The surface this nanobody covered, on a DUF4240 domain-containing protein from Micromonosporaceae, centered on a helix that mixed acidic and hydrophobic side chains, flanked by aromatic loop residues and part of a second helix. All structures and outcomes here came from computational prediction, and none was measured.

Target sequence: MGEATLSCSAVTVRSVDEYKFWGLIGECRQESGNNTELASRVLFRRLRTLDATGVTEFVRLWERARSRLSSWPVTDAACLLLGPVKEEDLCQIQDWIISYGRTAVERISADPDNLIDLAADAGNARAQWFDEFMTEAHIVVSGAWPLGYDPDGPEDLTGERADLRDPATAHRQFPRLAAFRHDHPERGLPELR

Starting nanobody: QVQLQESGGGLVQAGGSLRLSCTTSGFKSRSGFHSWFRQAPGEEREFVGAISVSELFLDYADSVKGRFTISRDNAKNTFYLQMNSLKTEDTAVYYCAKADYDKGPNEEEDPDYWGQGTQVTVSS

Numbering is sequential along each chain and follows no antibody scheme. At the start, the binder's S52, V53 and S54 in CDR2 and Y101 in CDR3 all hydrogen-bonded to target E136, while R30 in CDR1 formed a salt bridge with target E132. Each round mutated the reference, meaning the best design so far, and was compared with it.

Round 1 was S29Q/S54T. In CDR1, S29 only grazed target D131 and P151, whereas S54 lay against target F44 and F133 and bonded to E136 through both backbone and hydroxyl. The pair ranked lower and could not be placed confidently on the target. Threonine keeps the hydroxyl, so its extra methyl may have crowded the site, though either mutation could have been responsible.

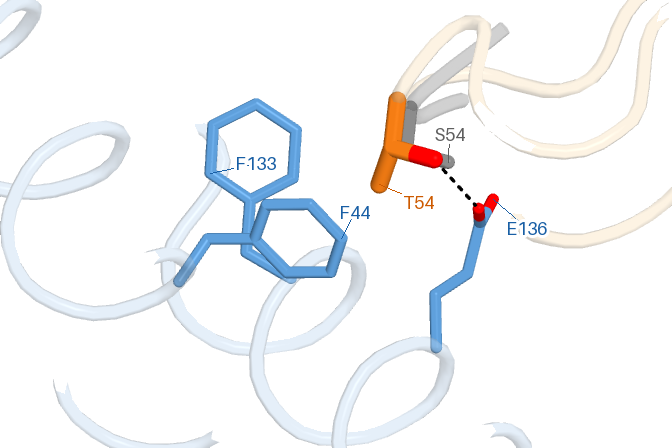
The S54T site with target F44, F133 and E136; close-ups show old side chains in gray, new ones in orange and target residues in blue. The close-ups each come from a single predicted structure, whose polar contacts are dashed; the text follows the consensus of the predictions, so the two can differ.

Round 2, S52H, replaced a serine whose contact was its hydrogen bond to target E136. Computed binding went down sharply, and no reliable binding geometry emerged. An imidazole ring was probably too bulky for a loop gathered so closely around the glutamate.

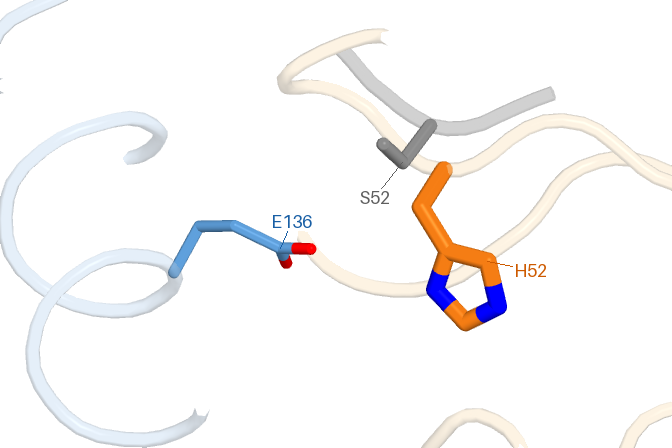
The S52H site with target E136.

Round 3 combined S31H/E109S. S31 in CDR1 brushed target D131 and E132, and E109 in CDR3 had no persistent contact. The variant ranked higher and became the reference. H31 hydrogen-bonded to target D131 and Y149 and packed against both, as well as E132 and P151, while S109 made no lasting contact. Histidine plausibly bridged a gap too wide for serine, but removing a negative charge from the partner of an acidic target may also have helped.

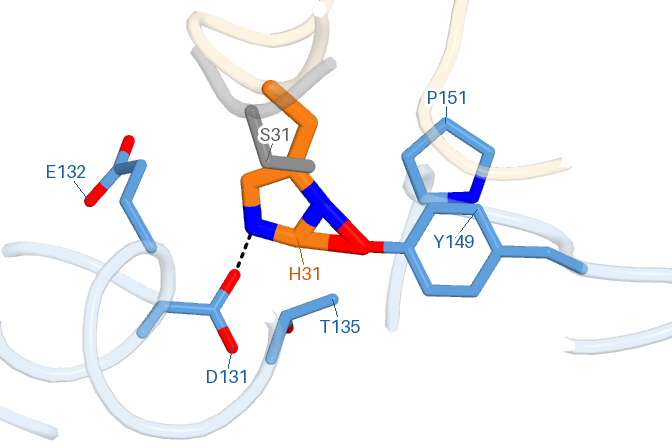
S31H with target D131, E132, T135, Y149 and P151.

In round 4, G104L added a side chain where CDR3 had only skimmed target W145. It was computed to be favorable and was carried forward. L104 rested on target I139 and A144, and covering that nonpolar patch was the likely benefit. Nearby packing also rearranged, with binder H31 and Y101 taking over from F33 and F57 against target W145.

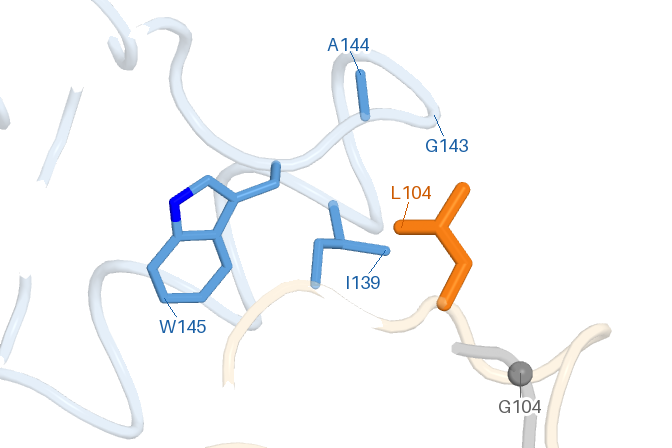
G104L with target I139, G143, A144 and W145.

Round 5, S54L/D102G, changed the serine bonded to target E136 and a CDR3 aspartate that leaned on target W145. It underperformed in silico. L54 contacted target W129, E132, F133 and E136 but gave up F44 and the hydrogen bonds, and G102 scarcely reached W145. The added nonpolar contact apparently did not repay those losses.

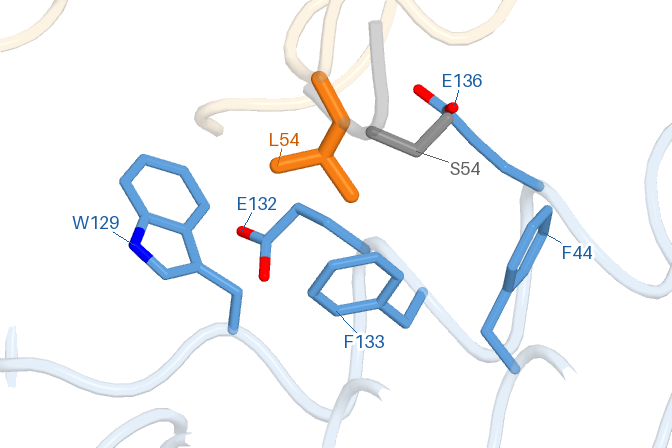
S54L with target F44, W129, E132, F133 and E136.

Round 6 made S54L alone, at the same site between target F44, F133 and E136. This ranked lower, so the leucine was a liability by itself. It packed as in the previous round and this time kept the backbone bond to E136, which suggested that serine's small size and well-placed hydroxyl were what mattered.

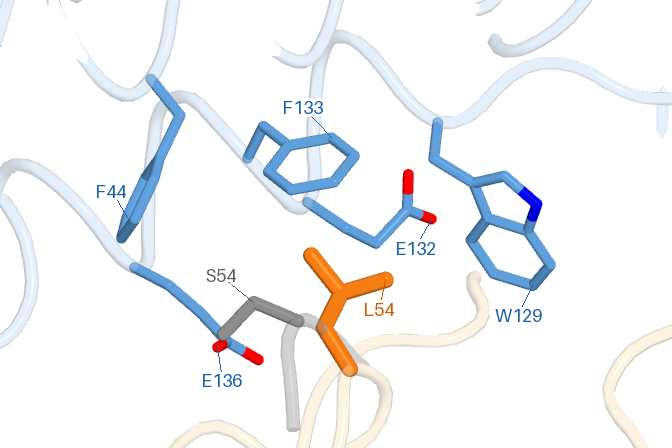
S54L as a single mutation, with target F44, W129, E132, F133 and E136.

Round 7 paired F33Y/D102G. F33 in CDR1 no longer had a stable contact, and D102 lay on target W145. Computed binding was essentially unchanged, and the reference stayed. Y33 found no partner and G102 kept only a glancing contact with W145, hinting that the aspartate's packing was worth little.

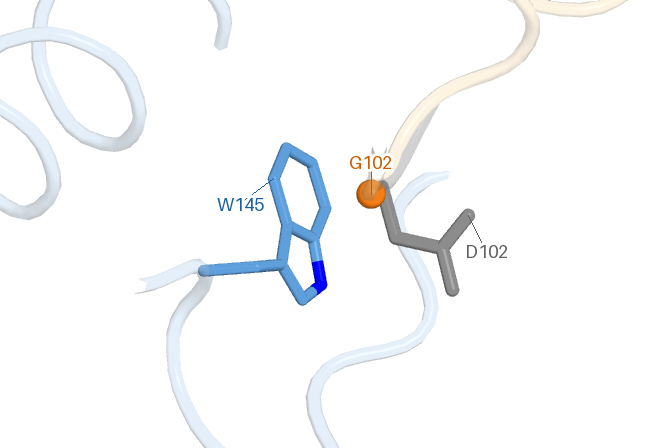
D102G with target W145.

Round 8, D102G/P105Y, took the same aspartate off target W145 and replaced a CDR3 proline that grazed target I139. The design ranked far lower. Y105 did not engage the target, binder L104 left I139, V53 lost its backbone bond to target E136, and R30 left target Q92. Given round 7, P105Y was the likelier cause, perhaps because proline had held the loop in a shape that presented L104.

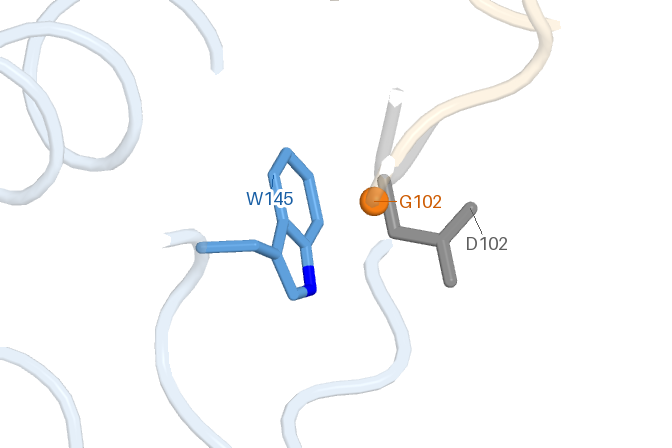
The D102G site of D102G/P105Y, with target W145.

In round 9, G32F/S54L altered a CDR1 glycine with no regular contact and the serine bonded to target E136. It was computed to be strongly unfavorable, and the complex could not be modelled with confidence. Since this went beyond the effect of S54L alone, position 32 may have needed glycine's compactness or backbone freedom.

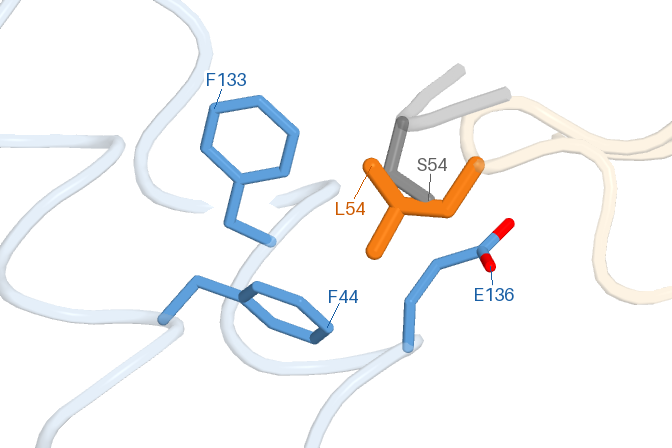
The S54L site of G32F/S54L, with target F44, F133 and E136.

Round 10 was S54L/F57Y, both in CDR2, where S54 held target E136 and F57 covered target I139 and V140. It underperformed by a wide margin in silico. L54 again lacked the side-chain hydrogen bond, and Y57 left the hydrophobic pair, merely brushing E136. A hydroxyl on the ring may have been poorly suited to that nonpolar surface, compounding the leucine's cost.

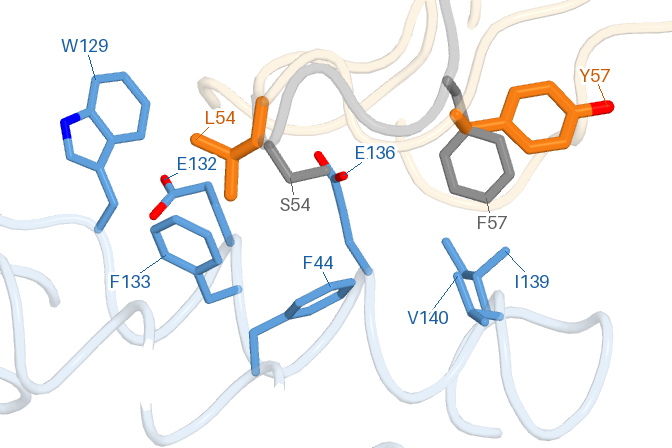
S54L and F57Y with target F44, W129, E132, F133, E136, I139 and V140.

Round 11, F57Y/D102G, changed the ring on target I139 and V140 along with the aspartate on target W145. Computed binding went down. Y57 packed on target E136 and V140 but not I139, G102 hardly touched W145, and binder R30 lost target Q92. As D102G had been tolerated in round 7, suspicion again fell on the tyrosine.

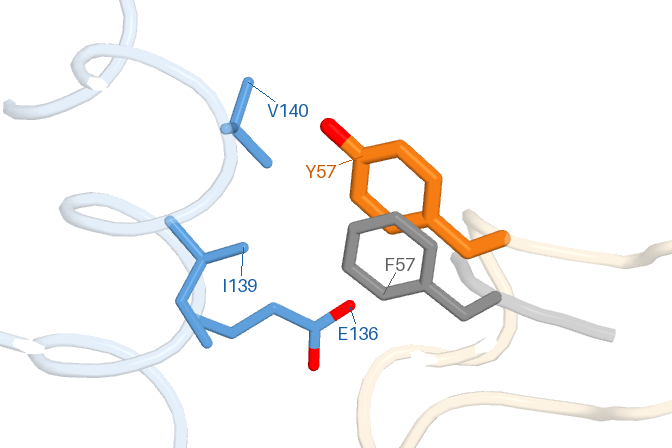
F57Y with target E136, I139 and V140.

Round 12 introduced S29R/R30L. S29 by then hydrogen-bonded to target D152. R30 packed on target Q92, W129 and E132, paired with the E132 carboxylate, and bonded to the backbone of R126 and Q128. The variant ranked much lower. L30 retained only W129, while R29 formed salt bridges with target D131 and E132 but sat near the like charge of target R66. The binder shifted, pulling its F57 and D102 off their contacts, so a charge one position along seemed no substitute for R30.

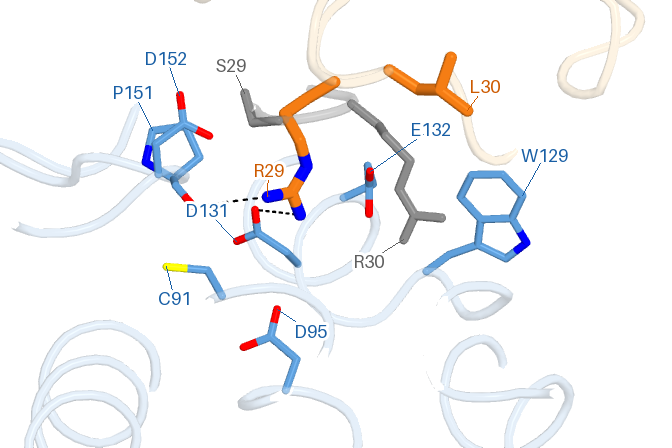
S29R and R30L with target C91, D95, W129, D131, E132, P151 and D152.

Round 13, R30K/S54W, replaced the arginine paired with target E132 and the serine bonded to target E136. Computed binding fell steeply, leaving no trustworthy pose to inspect. Lysine keeps the charge but lacks arginine's flat hydrogen-bonding group, and tryptophan was probably too large for position 54; the two effects could not be separated.

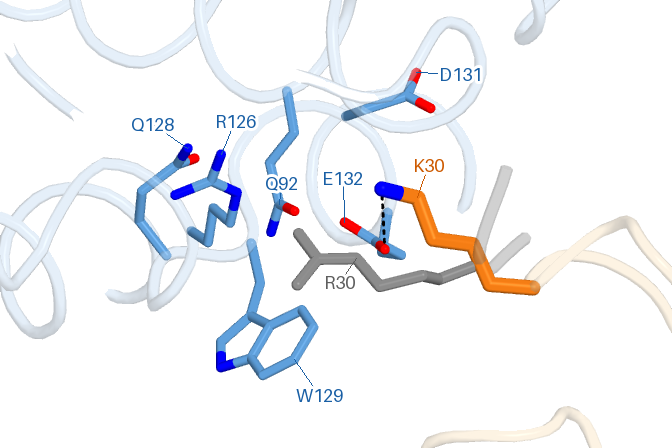
The R30K site with target Q92, R126, Q128, W129, D131 and E132.

Round 14 tested D102G by itself, removing the side chain that lay on target W145. It ranked about level with the reference and was not kept. G102 had no persistent contact, which supported reading the losses in rounds 8 and 11 as mainly due to P105Y and F57Y.

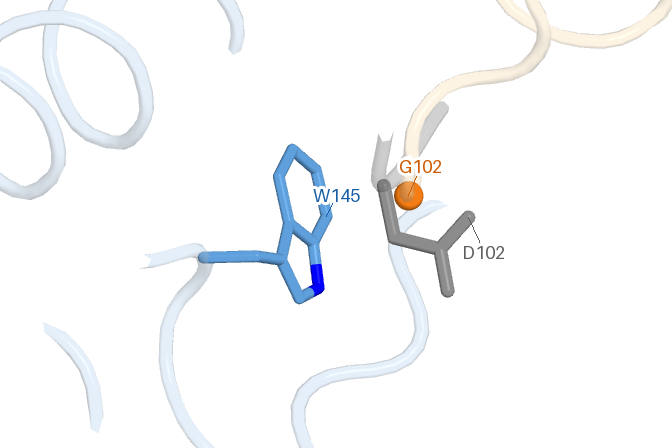
D102G as a single mutation, with target W145.

Round 15 was F33Y/V53F. F33 had no stable contact, while V53 packed on target W129 and E132 and bonded to E136 through its backbone. The pair outperformed the reference in silico and replaced it. F53 kept those contacts and added target F133, whereas Y33 remained unengaged. In CDR1, F27 gained target E88 and D152 and K28 gained a salt bridge to target D150, although R30 lost target Q92 and Q128. With F33Y apparently neutral in round 7, fuller aromatic packing at position 53 was the likeliest explanation.

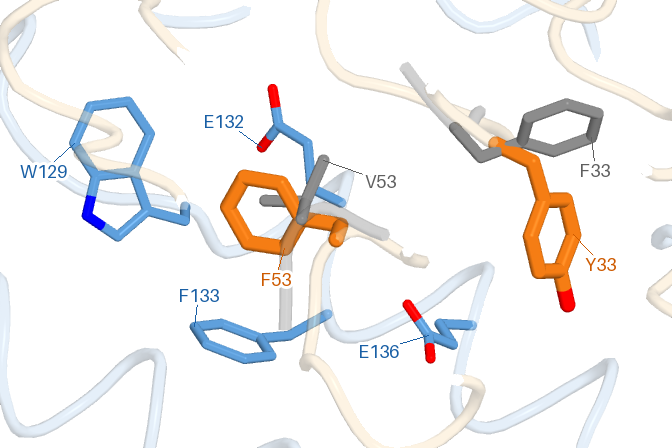
V53F and F33Y with target W129, E132, F133 and E136.

In round 16, R30H/Y101I changed the arginine on target W129 and E132 and the tyrosine now lying on target W145 and P151. This was computed to be highly unfavorable. H30 kept the packing but traded the salt bridge for a backbone hydrogen bond, I101 lost steady contact, and the recent gains of binder F27 and K28 disappeared. Both the lost charge and the lost ring could have contributed.

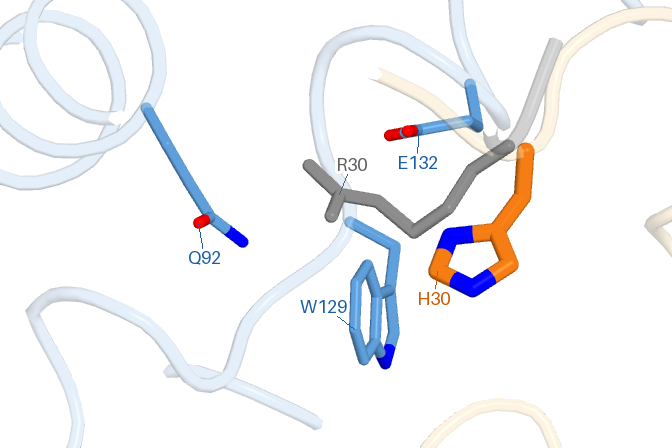
R30H with target Q92, W129 and E132.

Round 17, F27H, replaced a ring that rested on target E87, E88 and D152. Computed binding held about steady, and the reference was retained. H27 hydrogen-bonded to D152 but left the glutamates, and the salt bridges from binder K28 to target D150 and binder R30 to target E132 were lost. New contacts, including binder L56 on target V140, may have offset this.

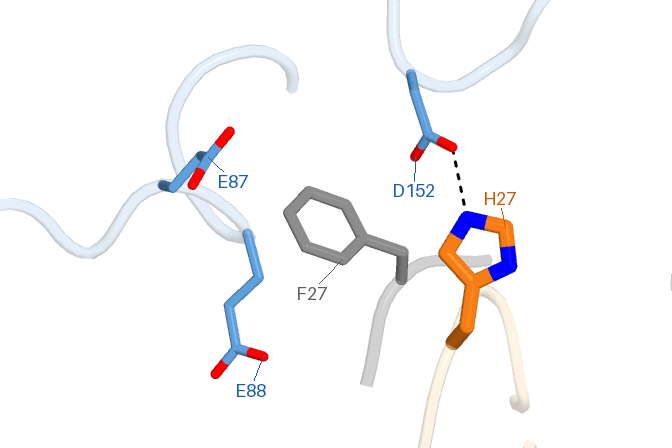
F27H with target E87, E88 and D152.

Round 18 was K28T/D102G. K28 formed salt bridges with target D150 and D152 and lay along P151, and D102 touched target W145. The design ranked about the same and was not adopted. T28 kept only P151, and G102 just grazed W145. The lysine's salt bridges apparently added little, as is common for ion pairs at an interface's edge.

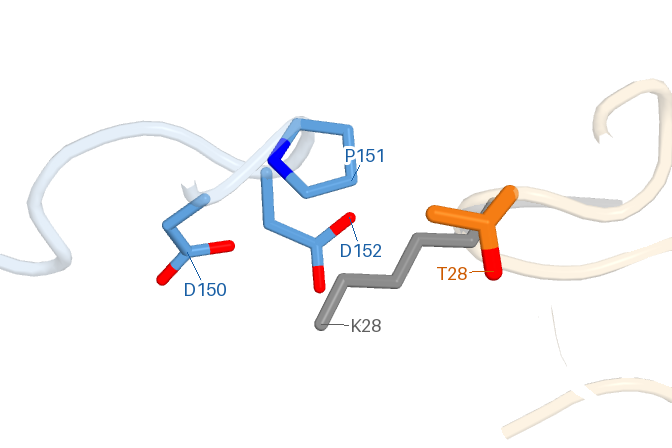
K28T with target D150, P151 and D152.

The best design was therefore the one from round 15, carrying S31H/F33Y/V53F/G104L/E109S. It ranked far higher than the start, and its interface was predicted with confidence.

Final nanobody: QVQLQESGGGLVQAGGSLRLSCTTSGFKSRHGYHSWFRQAPGEEREFVGAISFSELFLDYADSVKGRFTISRDNAKNTFYLQMNSLKTEDTAVYYCAKADYDKLPNEESDPDYWGQGTQVTVSS

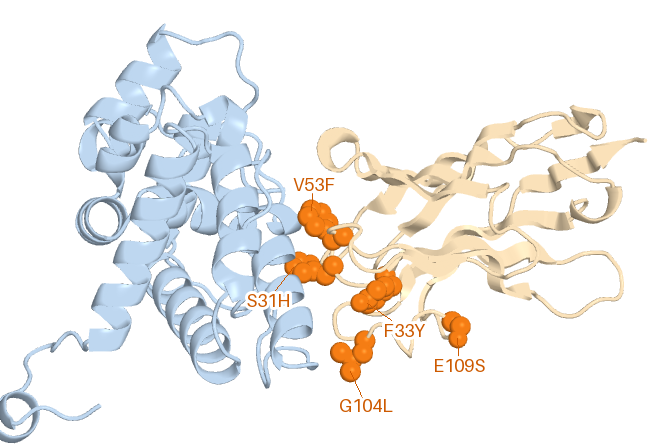
The final complex, with the target in pale blue, the binder in pale orange and side chains that differ from the start as orange spheres.

Against this target, the predictions favored a binder that held target E136 with small serines at 52 and 54 and the backbone of 53. Around that polar center they favored hydrophobic side chains: F53 on target W129 and F133, L56 on target F44, F57 on target V140, and L104 on target I139 and A144. The acidic start of the helix suited binder R30, paired with target E132, and H31, bonded to target D131, while binder Y101 covered target W145 and P151. Of the retained mutations, only G104L was tested alone, and Y33 and S109 made no steady contact.

Binder positions 27, 28, 33 and 102 tolerated the substitutions tried. The predictions disfavored larger residues at 52 and 54 and, on the less direct evidence of paired mutations, tyrosine at 57 and the replacement of R30 or Y101. They also argued for keeping binder G32 and P105, which had little or no contact with the target but may have shaped the loops that did.